# Sequence changes in a nanobody designed against a bacterial FeoA-like protein

The target was a bacterial ferrous iron transporter FeoA-like domain-containing protein.

Target sequence: MMPLSMANQGEPNIIKKVGGKDDVRSFLEKLGFVVGGTVTVISETNGNLIVNVKDSRVAIGKEMANKIMV

Starting nanobody (the binder), numbered sequentially: QVQLVESGGGLAKPGGSLRLSCVATGTFSDFPIMGWYRQAPGKDRELVAEILRDGRTNYADSVKGRFTISRDDAKNAVYLQMSDLKSEDTAVYYCNIEEFDLSLPVSQSERYWGQGTRVTVSS

Predicted structure:
Amino acid sequence: MMPLSMANQGEPNIIKKVGGKDDVRSFLEKLGFVVGGTVTVISETNGNLIVNVKDSRVAIGKEMANKIMV
Amino acid sequence: QVQLVESGGGLAKPGGSLRLSCVATGTFSDFPIMGWYRQAPGKDRELVAEILRDGRTNYADSVKGRFTISRDDAKNAVYLQMSDLKSEDTAVYYCNIEEFDLSLPVSQSERYWGQGTRVTVSS
């Protein structure tokens, strides 16, 4: 289990845990970050990750990405 | 708002070449993804090529080795060099910019589209 920020680019990962407080976790789940869901890191720049999740692309900051375990 | 102006479409013969250009005006994030999509009559719009700010590219399998995407960030432009054109490349080609608000801890992408430029490849 590792934080999303350590995932290899281009490699699909299954989300195992979404951390944070209830409102943070609910927000992430609305965007598609759910346990059992697939996420792929496309790019990383200046402490931000661009990822594919569900049917969309999402920019996520390093601190928030560390709350998502794959 | 971002506005996109496409050019370079037209009529070509099989084996020919065309170069599509798209120039963006307005403001967008520091990390836009730029690309080209196409829509043939009676089909869904499909990705042709895209290019990230760091220069990495993705191509549809049907165009690999024949099309080359490039970007010029100083001009806010994206280009598609099409070579060895085939009749199945006939479509309306749309420029696309996908941007993100990196000031937010998490943001979904926002997409902007051009008006389309027609490419016709016929013998």

All structures and binding effects described here, however plausible, were computed rather than measured.

(1) The first variant combined E50S in CDR2 with E98K in CDR3 and was predicted to be severely damaging. Both binder glutamates had formed salt bridges with target R57, and E98 had also packed against it. The variant could not be placed reliably on the target. Removing the negative charges and bringing a lysine near the arginine probably turned attraction into repulsion. The starting design remained the parent sequence.

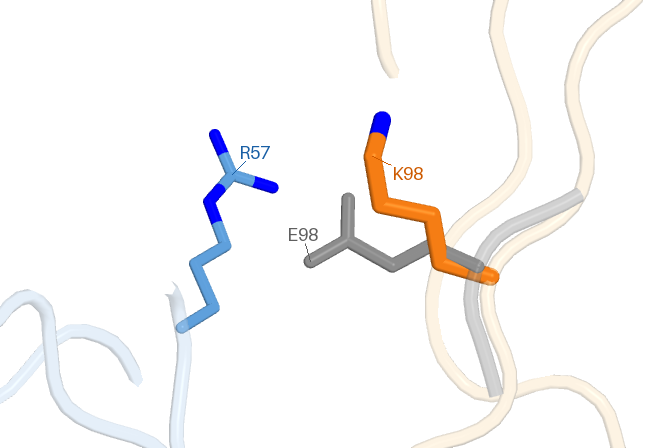
E98K near target R57, with the variant laid onto the earlier pose (old side chain gray, new side chain orange, target residues blue). Throughout, dashed lines are the polar contacts of just the one model drawn; the description keeps to bonds found in a majority of the models.

(2) F31Y in CDR1 and D54T in CDR2 were predicted to be tolerated, with essentially no net effect. Neither original residue had a steady contact with the target. The new tyrosine likewise had none, the threonine only grazed target S43, and binder L102 stopped packing against target N48. These peripheral changes were not kept.

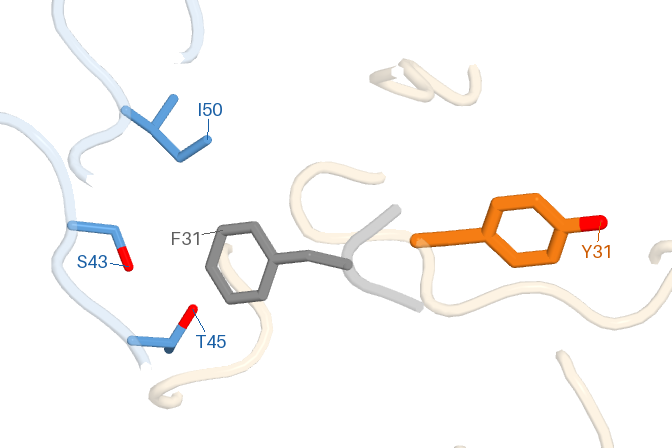
F31Y with target S43, T45 and I50.

(3) Pairing I33V in CDR1 with F100P in CDR3 was predicted to be highly damaging. Binder I33 had rested on target R57, while F100 had covered the strand residues I50, R57, V58 and A59 of the target. No dependable binding geometry emerged. Both replacements are smaller and proline also restricts the backbone, so the variant may have left this largely nonpolar patch uncovered.

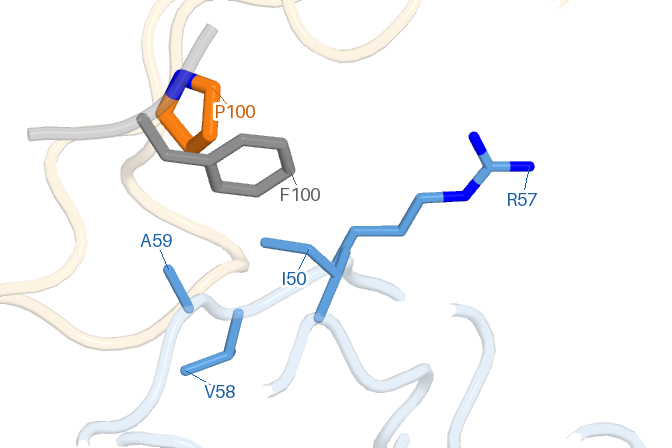
F100P beside target I50, R57, V58 and A59, with the variant laid onto the earlier pose.

(4) F100M and Q108P, both in CDR3, were predicted to be advantageous. Methionine, long and nonpolar, covered the same target residues as phenylalanine. Proline kept the packing against target L31 but gave up the glutamine's hydrogen bond to target S56, and binder P32 came to rest on target I50. The flexible methionine may have fitted better, or the proline may have steadied the loop. This variant became the parent sequence.

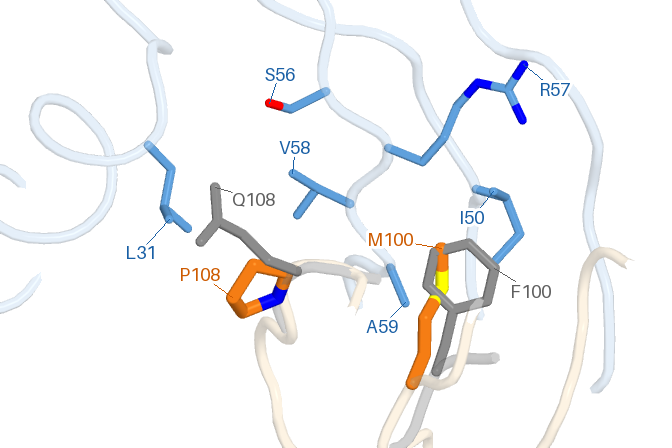
F100M and Q108P with target L31, I50 and S56 through A59.

(5) The CDR3 changes L104S and S107R were predicted to be severely damaging, and the model settled on no credible complex. Binder L104 had only brushed target N48, whereas S107 had made a backbone-to-backbone hydrogen bond with target A59. Such a bond needs no particular side chain, but it holds the chains close together, possibly too close to accommodate arginine comfortably.

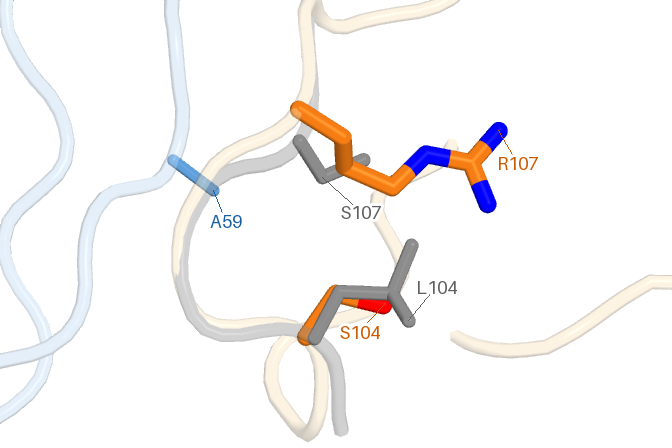
S107R and L104S with target A59.

(6) F31Y returned alongside R56N in CDR2, a combination predicted to be advantageous. Binder position 31 had no steady contact before or after. Binder R56 had hydrogen-bonded to Q9 in a target loop, whereas the shorter asparagine lay only lightly against target Q9 and I42. The contacts did not explain the gain, although they suggested that the arginine's bond was dispensable. Both changes entered the parent sequence.

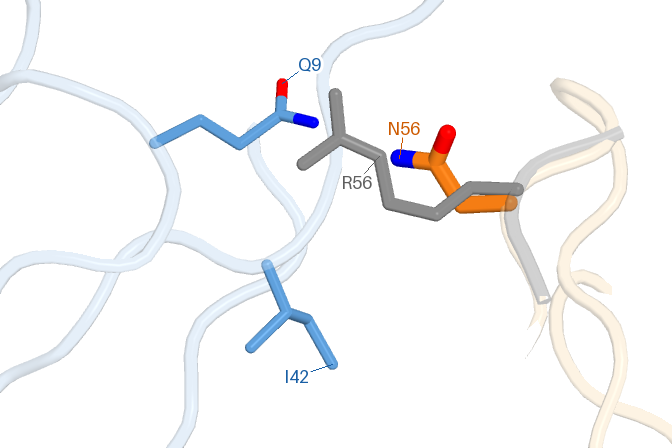
R56N with target Q9 and I42.

(7) A variant carrying P32V in CDR1 and L52F in CDR2 was predicted to be damaging. Valine lost the proline's packing on target I50, although neighbouring binder Y31 now lay against target T45 and I50. Phenylalanine packed on target I42 as leucine had. The ring may have fitted that spot less well, but the contacts gave no clear cause.

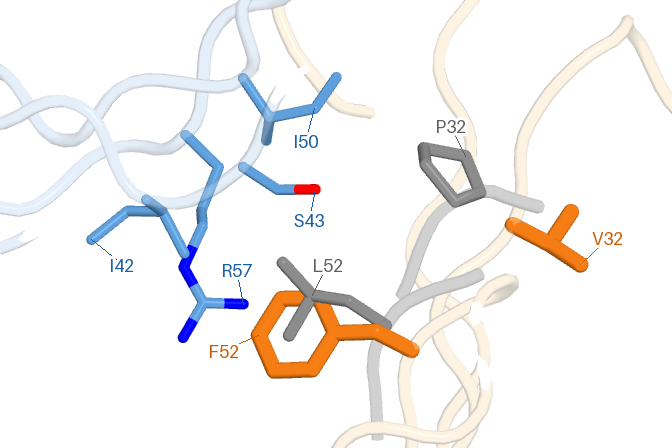
L52F and P32V with target I42, S43, I50 and R57.

(8) E50W together with S107Y was predicted to be highly damaging and yielded no trustworthy placement. Tryptophan could not reproduce the glutamate's salt bridge to target R57, and tyrosine put a large ring where the binder backbone had paired with target A59. Lost charge, crowding or both could have been responsible.

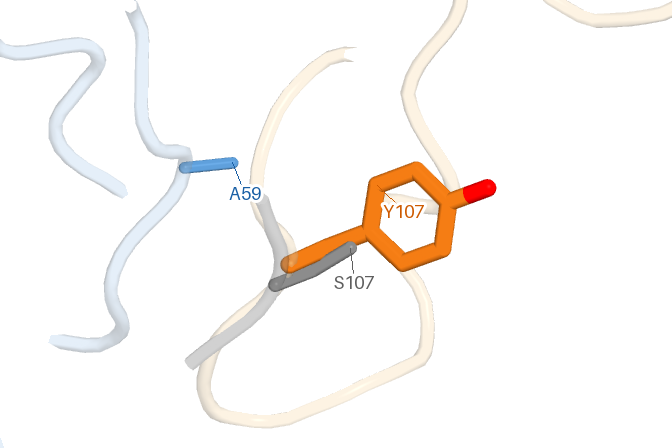
S107Y with target A59.

(9) The adjacent CDR3 changes V106S and S107E were also predicted to be severely damaging, leaving the binding geometry unresolved. Binder V106 had packed between target F27, on a helix, and I60, on a strand. A small polar serine is a poor match for that hydrophobic site, and glutamate added length and charge at the backbone pairing with target A59.

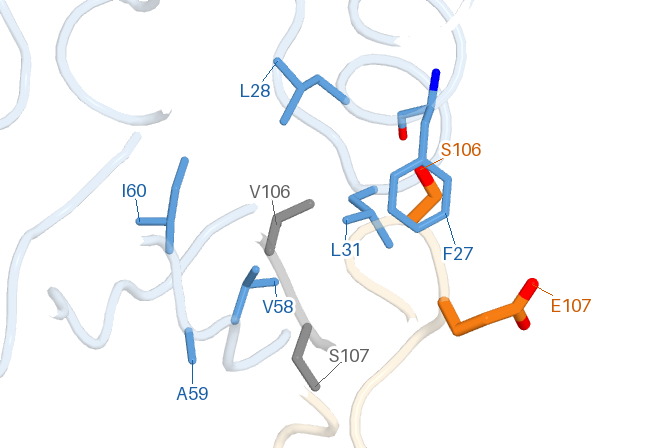
V106S and S107E near target F27, L28, L31 and V58 through I60, with the variant laid onto the earlier pose.

(10) With L102Q in CDR3 accompanying S107Y, the predicted effect was highly damaging, and no convincing complex was found. Binder L102 had made only glancing contact with target N48, I50 and A59. Glutamine made that edge more polar, but the recurrence of tyrosine beside target A59 again raised the possibility that position 107 needed a small residue.

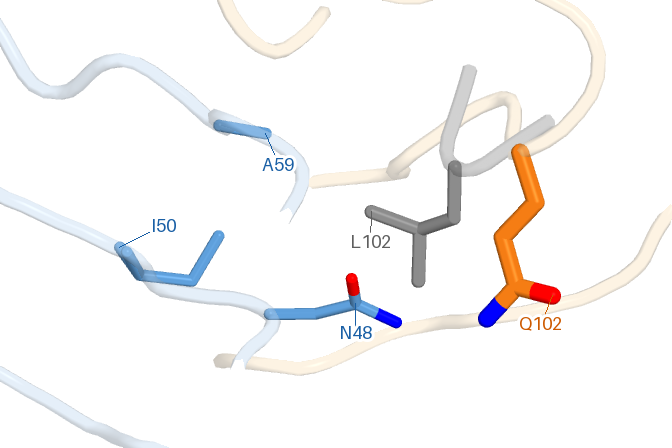
L102Q with target N48, I50 and A59.

(11) E50Q and N56Y, both in CDR2, were predicted to be strongly damaging. Glutamine resembles glutamate in shape but is uncharged, and the salt bridge with target R57 became an ordinary hydrogen bond. Tyrosine skimmed target Q9 and I42 much as asparagine had, while binder L52 lost its packing on target I42. The missing charge was a likely contributor.

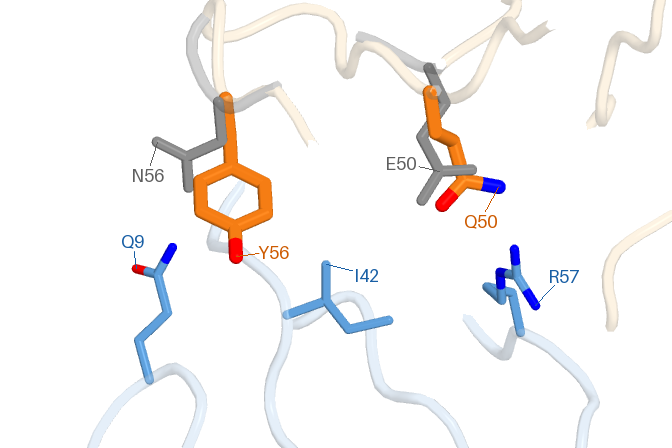
N56Y and E50Q with target Q9, I42 and R57.

(12) Introducing L102F and P105I into CDR3 was predicted to be damaging. Phenylalanine packed on target I50 and A59, which leucine had only grazed. Isoleucine kept the backbone hydrogen bond to target G61 and added packing on target M64, and binder P108 reached target F27. The extra contacts did not account for the decline; losing proline's rigidity or straining the loop may have outweighed them.

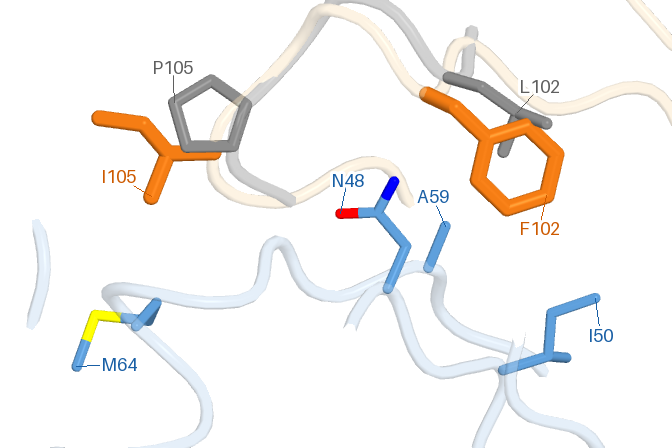
P105I and L102F with target N48, I50, A59 and M64.

(13) E50Q, this time with D54Q, was predicted to be severely damaging. Binder Q54 preserved the hydrogen bond to target S43 that aspartate made in the parent sequence, but Q50 had no steady contact with the target. As in variant 11, the salt bridge to target R57 was gone, supporting the inference that position 50 needed a negative charge.

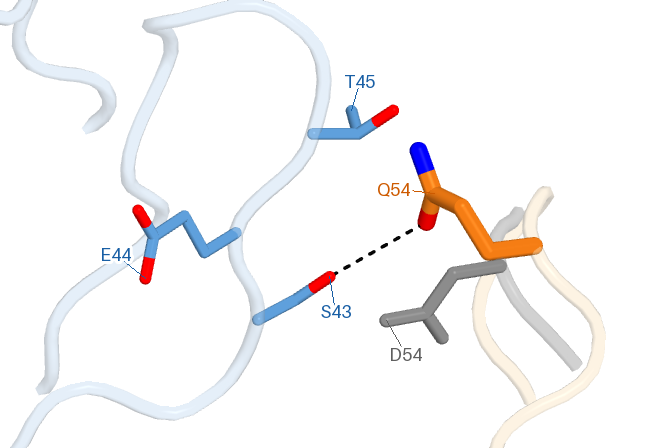
D54Q with target S43, E44 and T45.

(14) For D54H and P108E, the predicted outcome was highly damaging. Histidine exchanged the hydrogen bond to target S43 for bonding and packing with target T45. Glutamate still lay against target L31 and added a hydrogen bond to target S56. The contacts alone did not explain the loss, though a charge beside a nonpolar leucine, or a looser loop without proline, may have been costly.

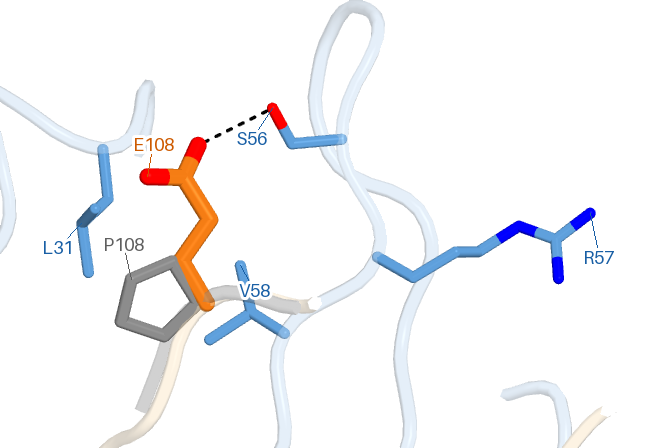
P108E with target L31, S56, R57 and V58.

(15) P32T in CDR1 and S109A in CDR3 were predicted to be advantageous. Threonine gave up the proline's contact with target I50, and binder Y31 packed on target T45 and I50 instead. Alanine lost the serine's additional hydrogen bond to the backbone of target R57 but kept the backbone pairing and packing. Binder V106 gained target M64, and binder R111 no longer lay near the like-charged target R57. Relief of that repulsion may have helped; the shift of Y31 was less telling, having also occurred in variant 7. This variant became the parent sequence.

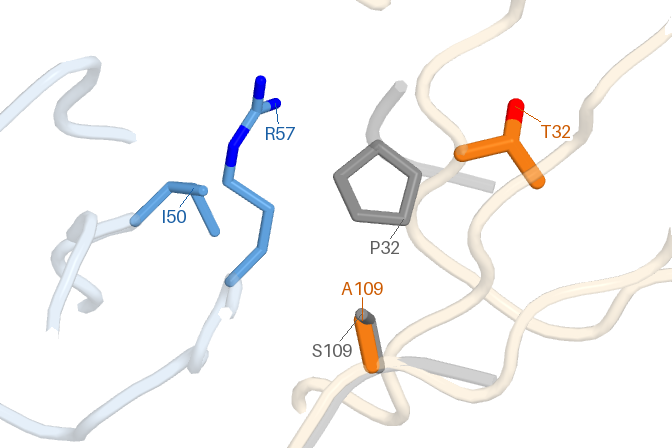
S109A and P32T with target I50 and R57.

(16) The CDR3 pair S107F and P108V was predicted to be strongly damaging. Phenylalanine retained the backbone bond to target A59, and valine packed on target F27 as well as L31. However, binder V106 lost target I60, binder Y31 lost target T45, and binder R111 again approached target R57. The bulkier residues appeared to have disturbed the fit well beyond their own positions.

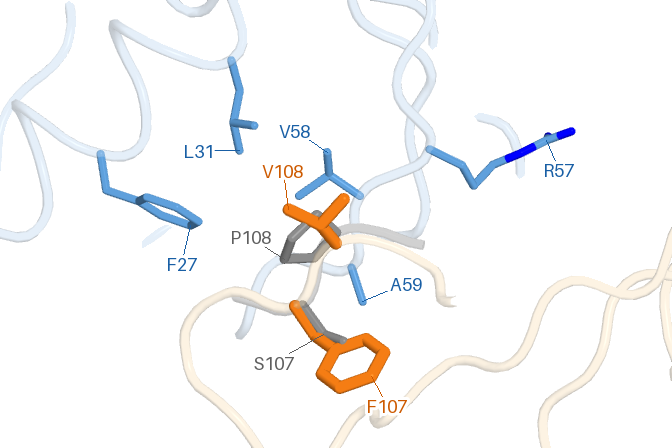
P108V and S107F with target F27, L31 and R57 through A59.

(17) Y31L and I33M, both in CDR1, were predicted to be damaging. Leucine made no steady contact where tyrosine had covered target T45 and I50, and methionine only brushed target R57, against which isoleucine had packed. Binder V106 also lost target L28. Hydrophobicity alone thus seemed insufficient without a suitable shape.

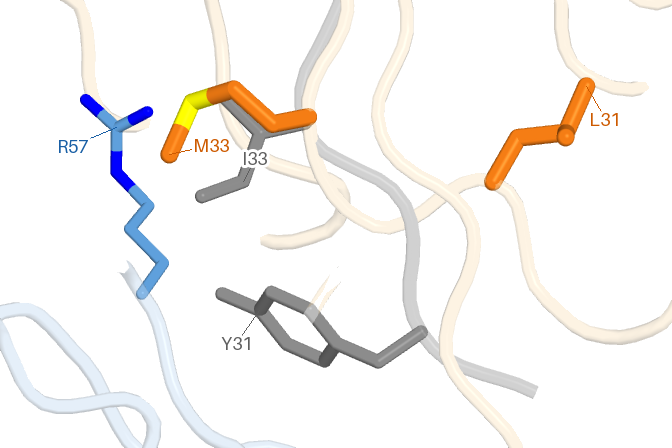
Y31L and I33M with target R57, the old binder laid onto the new pose.

(18) Y31F combined with L104V in CDR3 was predicted to be damaging. Phenylalanine packed on target T45 and I50 as tyrosine had, and neither residue at binder position 104 touched the target steadily. The contacts left the result unexplained; the tyrosine hydroxyl or the effect of a branched valine on loop shape could have mattered.

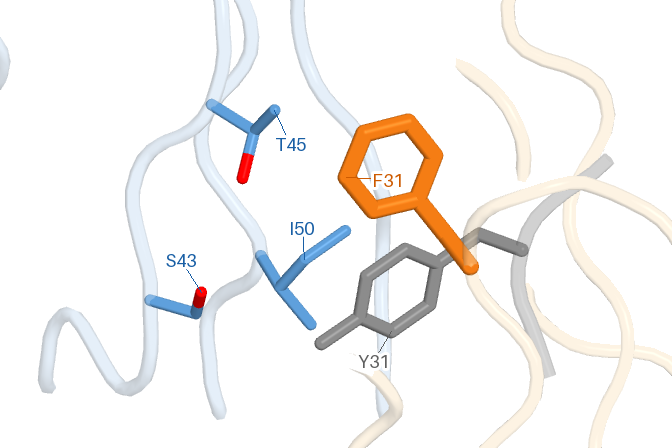
Y31F with target S43, T45 and I50.

The best design overall was variant 15, which carried F31Y, P32T, R56N, F100M, Q108P and S109A. It was predicted to bind far better than the starting design, with moderate confidence in the modelled interface.

Final sequence: QVQLVESGGGLAKPGGSLRLSCVATGTFSDYTIMGWYRQAPGKDRELVAEILRDGNTNYADSVKGRFTISRDDAKNAVYLQMSDLKSEDTAVYYCNIEEMDLSLPVSPAERYWGQGTRVTVSS

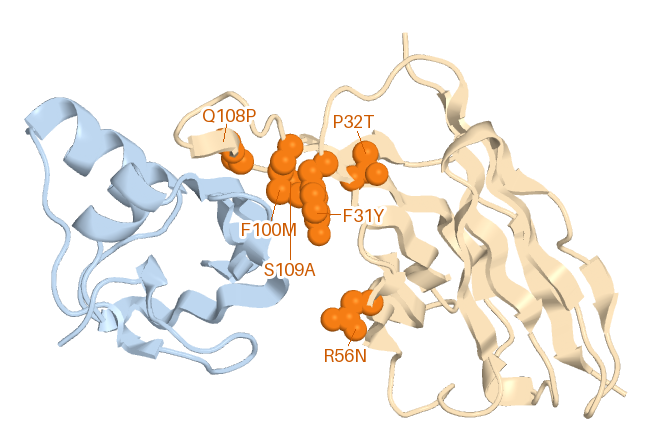
The final complex, with the target pale blue, the binder pale orange and the side chains that differ from the start as orange spheres.

Because changes came in pairs, preferences at single positions remained inferences. The predictions favored a binder that surrounded target R57 with glutamates at positions 50 and 98 and packed against it with I33. They also favored a CDR3 whose backbone at positions 105, 107 and 109 paired with target G61, A59 and R57, with proline at 105 and small side chains at 107 and 109. Nonpolar packing completed the interface: binder M100 on target I50 and R57 through A59, binder V106 among target F27, L28, I60 and M64, and binder P108 on target L31. Tyrosine at binder position 31 covered target T45 and I50, with binder L102 against target N48.

The predictions disfavored removing negative charge or adding positive charge near target R57, enlarging binder S107, and placing proline at 100, a polar residue at 106 or a charge at 108. Extra contacts at the margins did not ensure a predicted gain, and side-chain hydrogen bonds to target Q9 and S56 appeared expendable.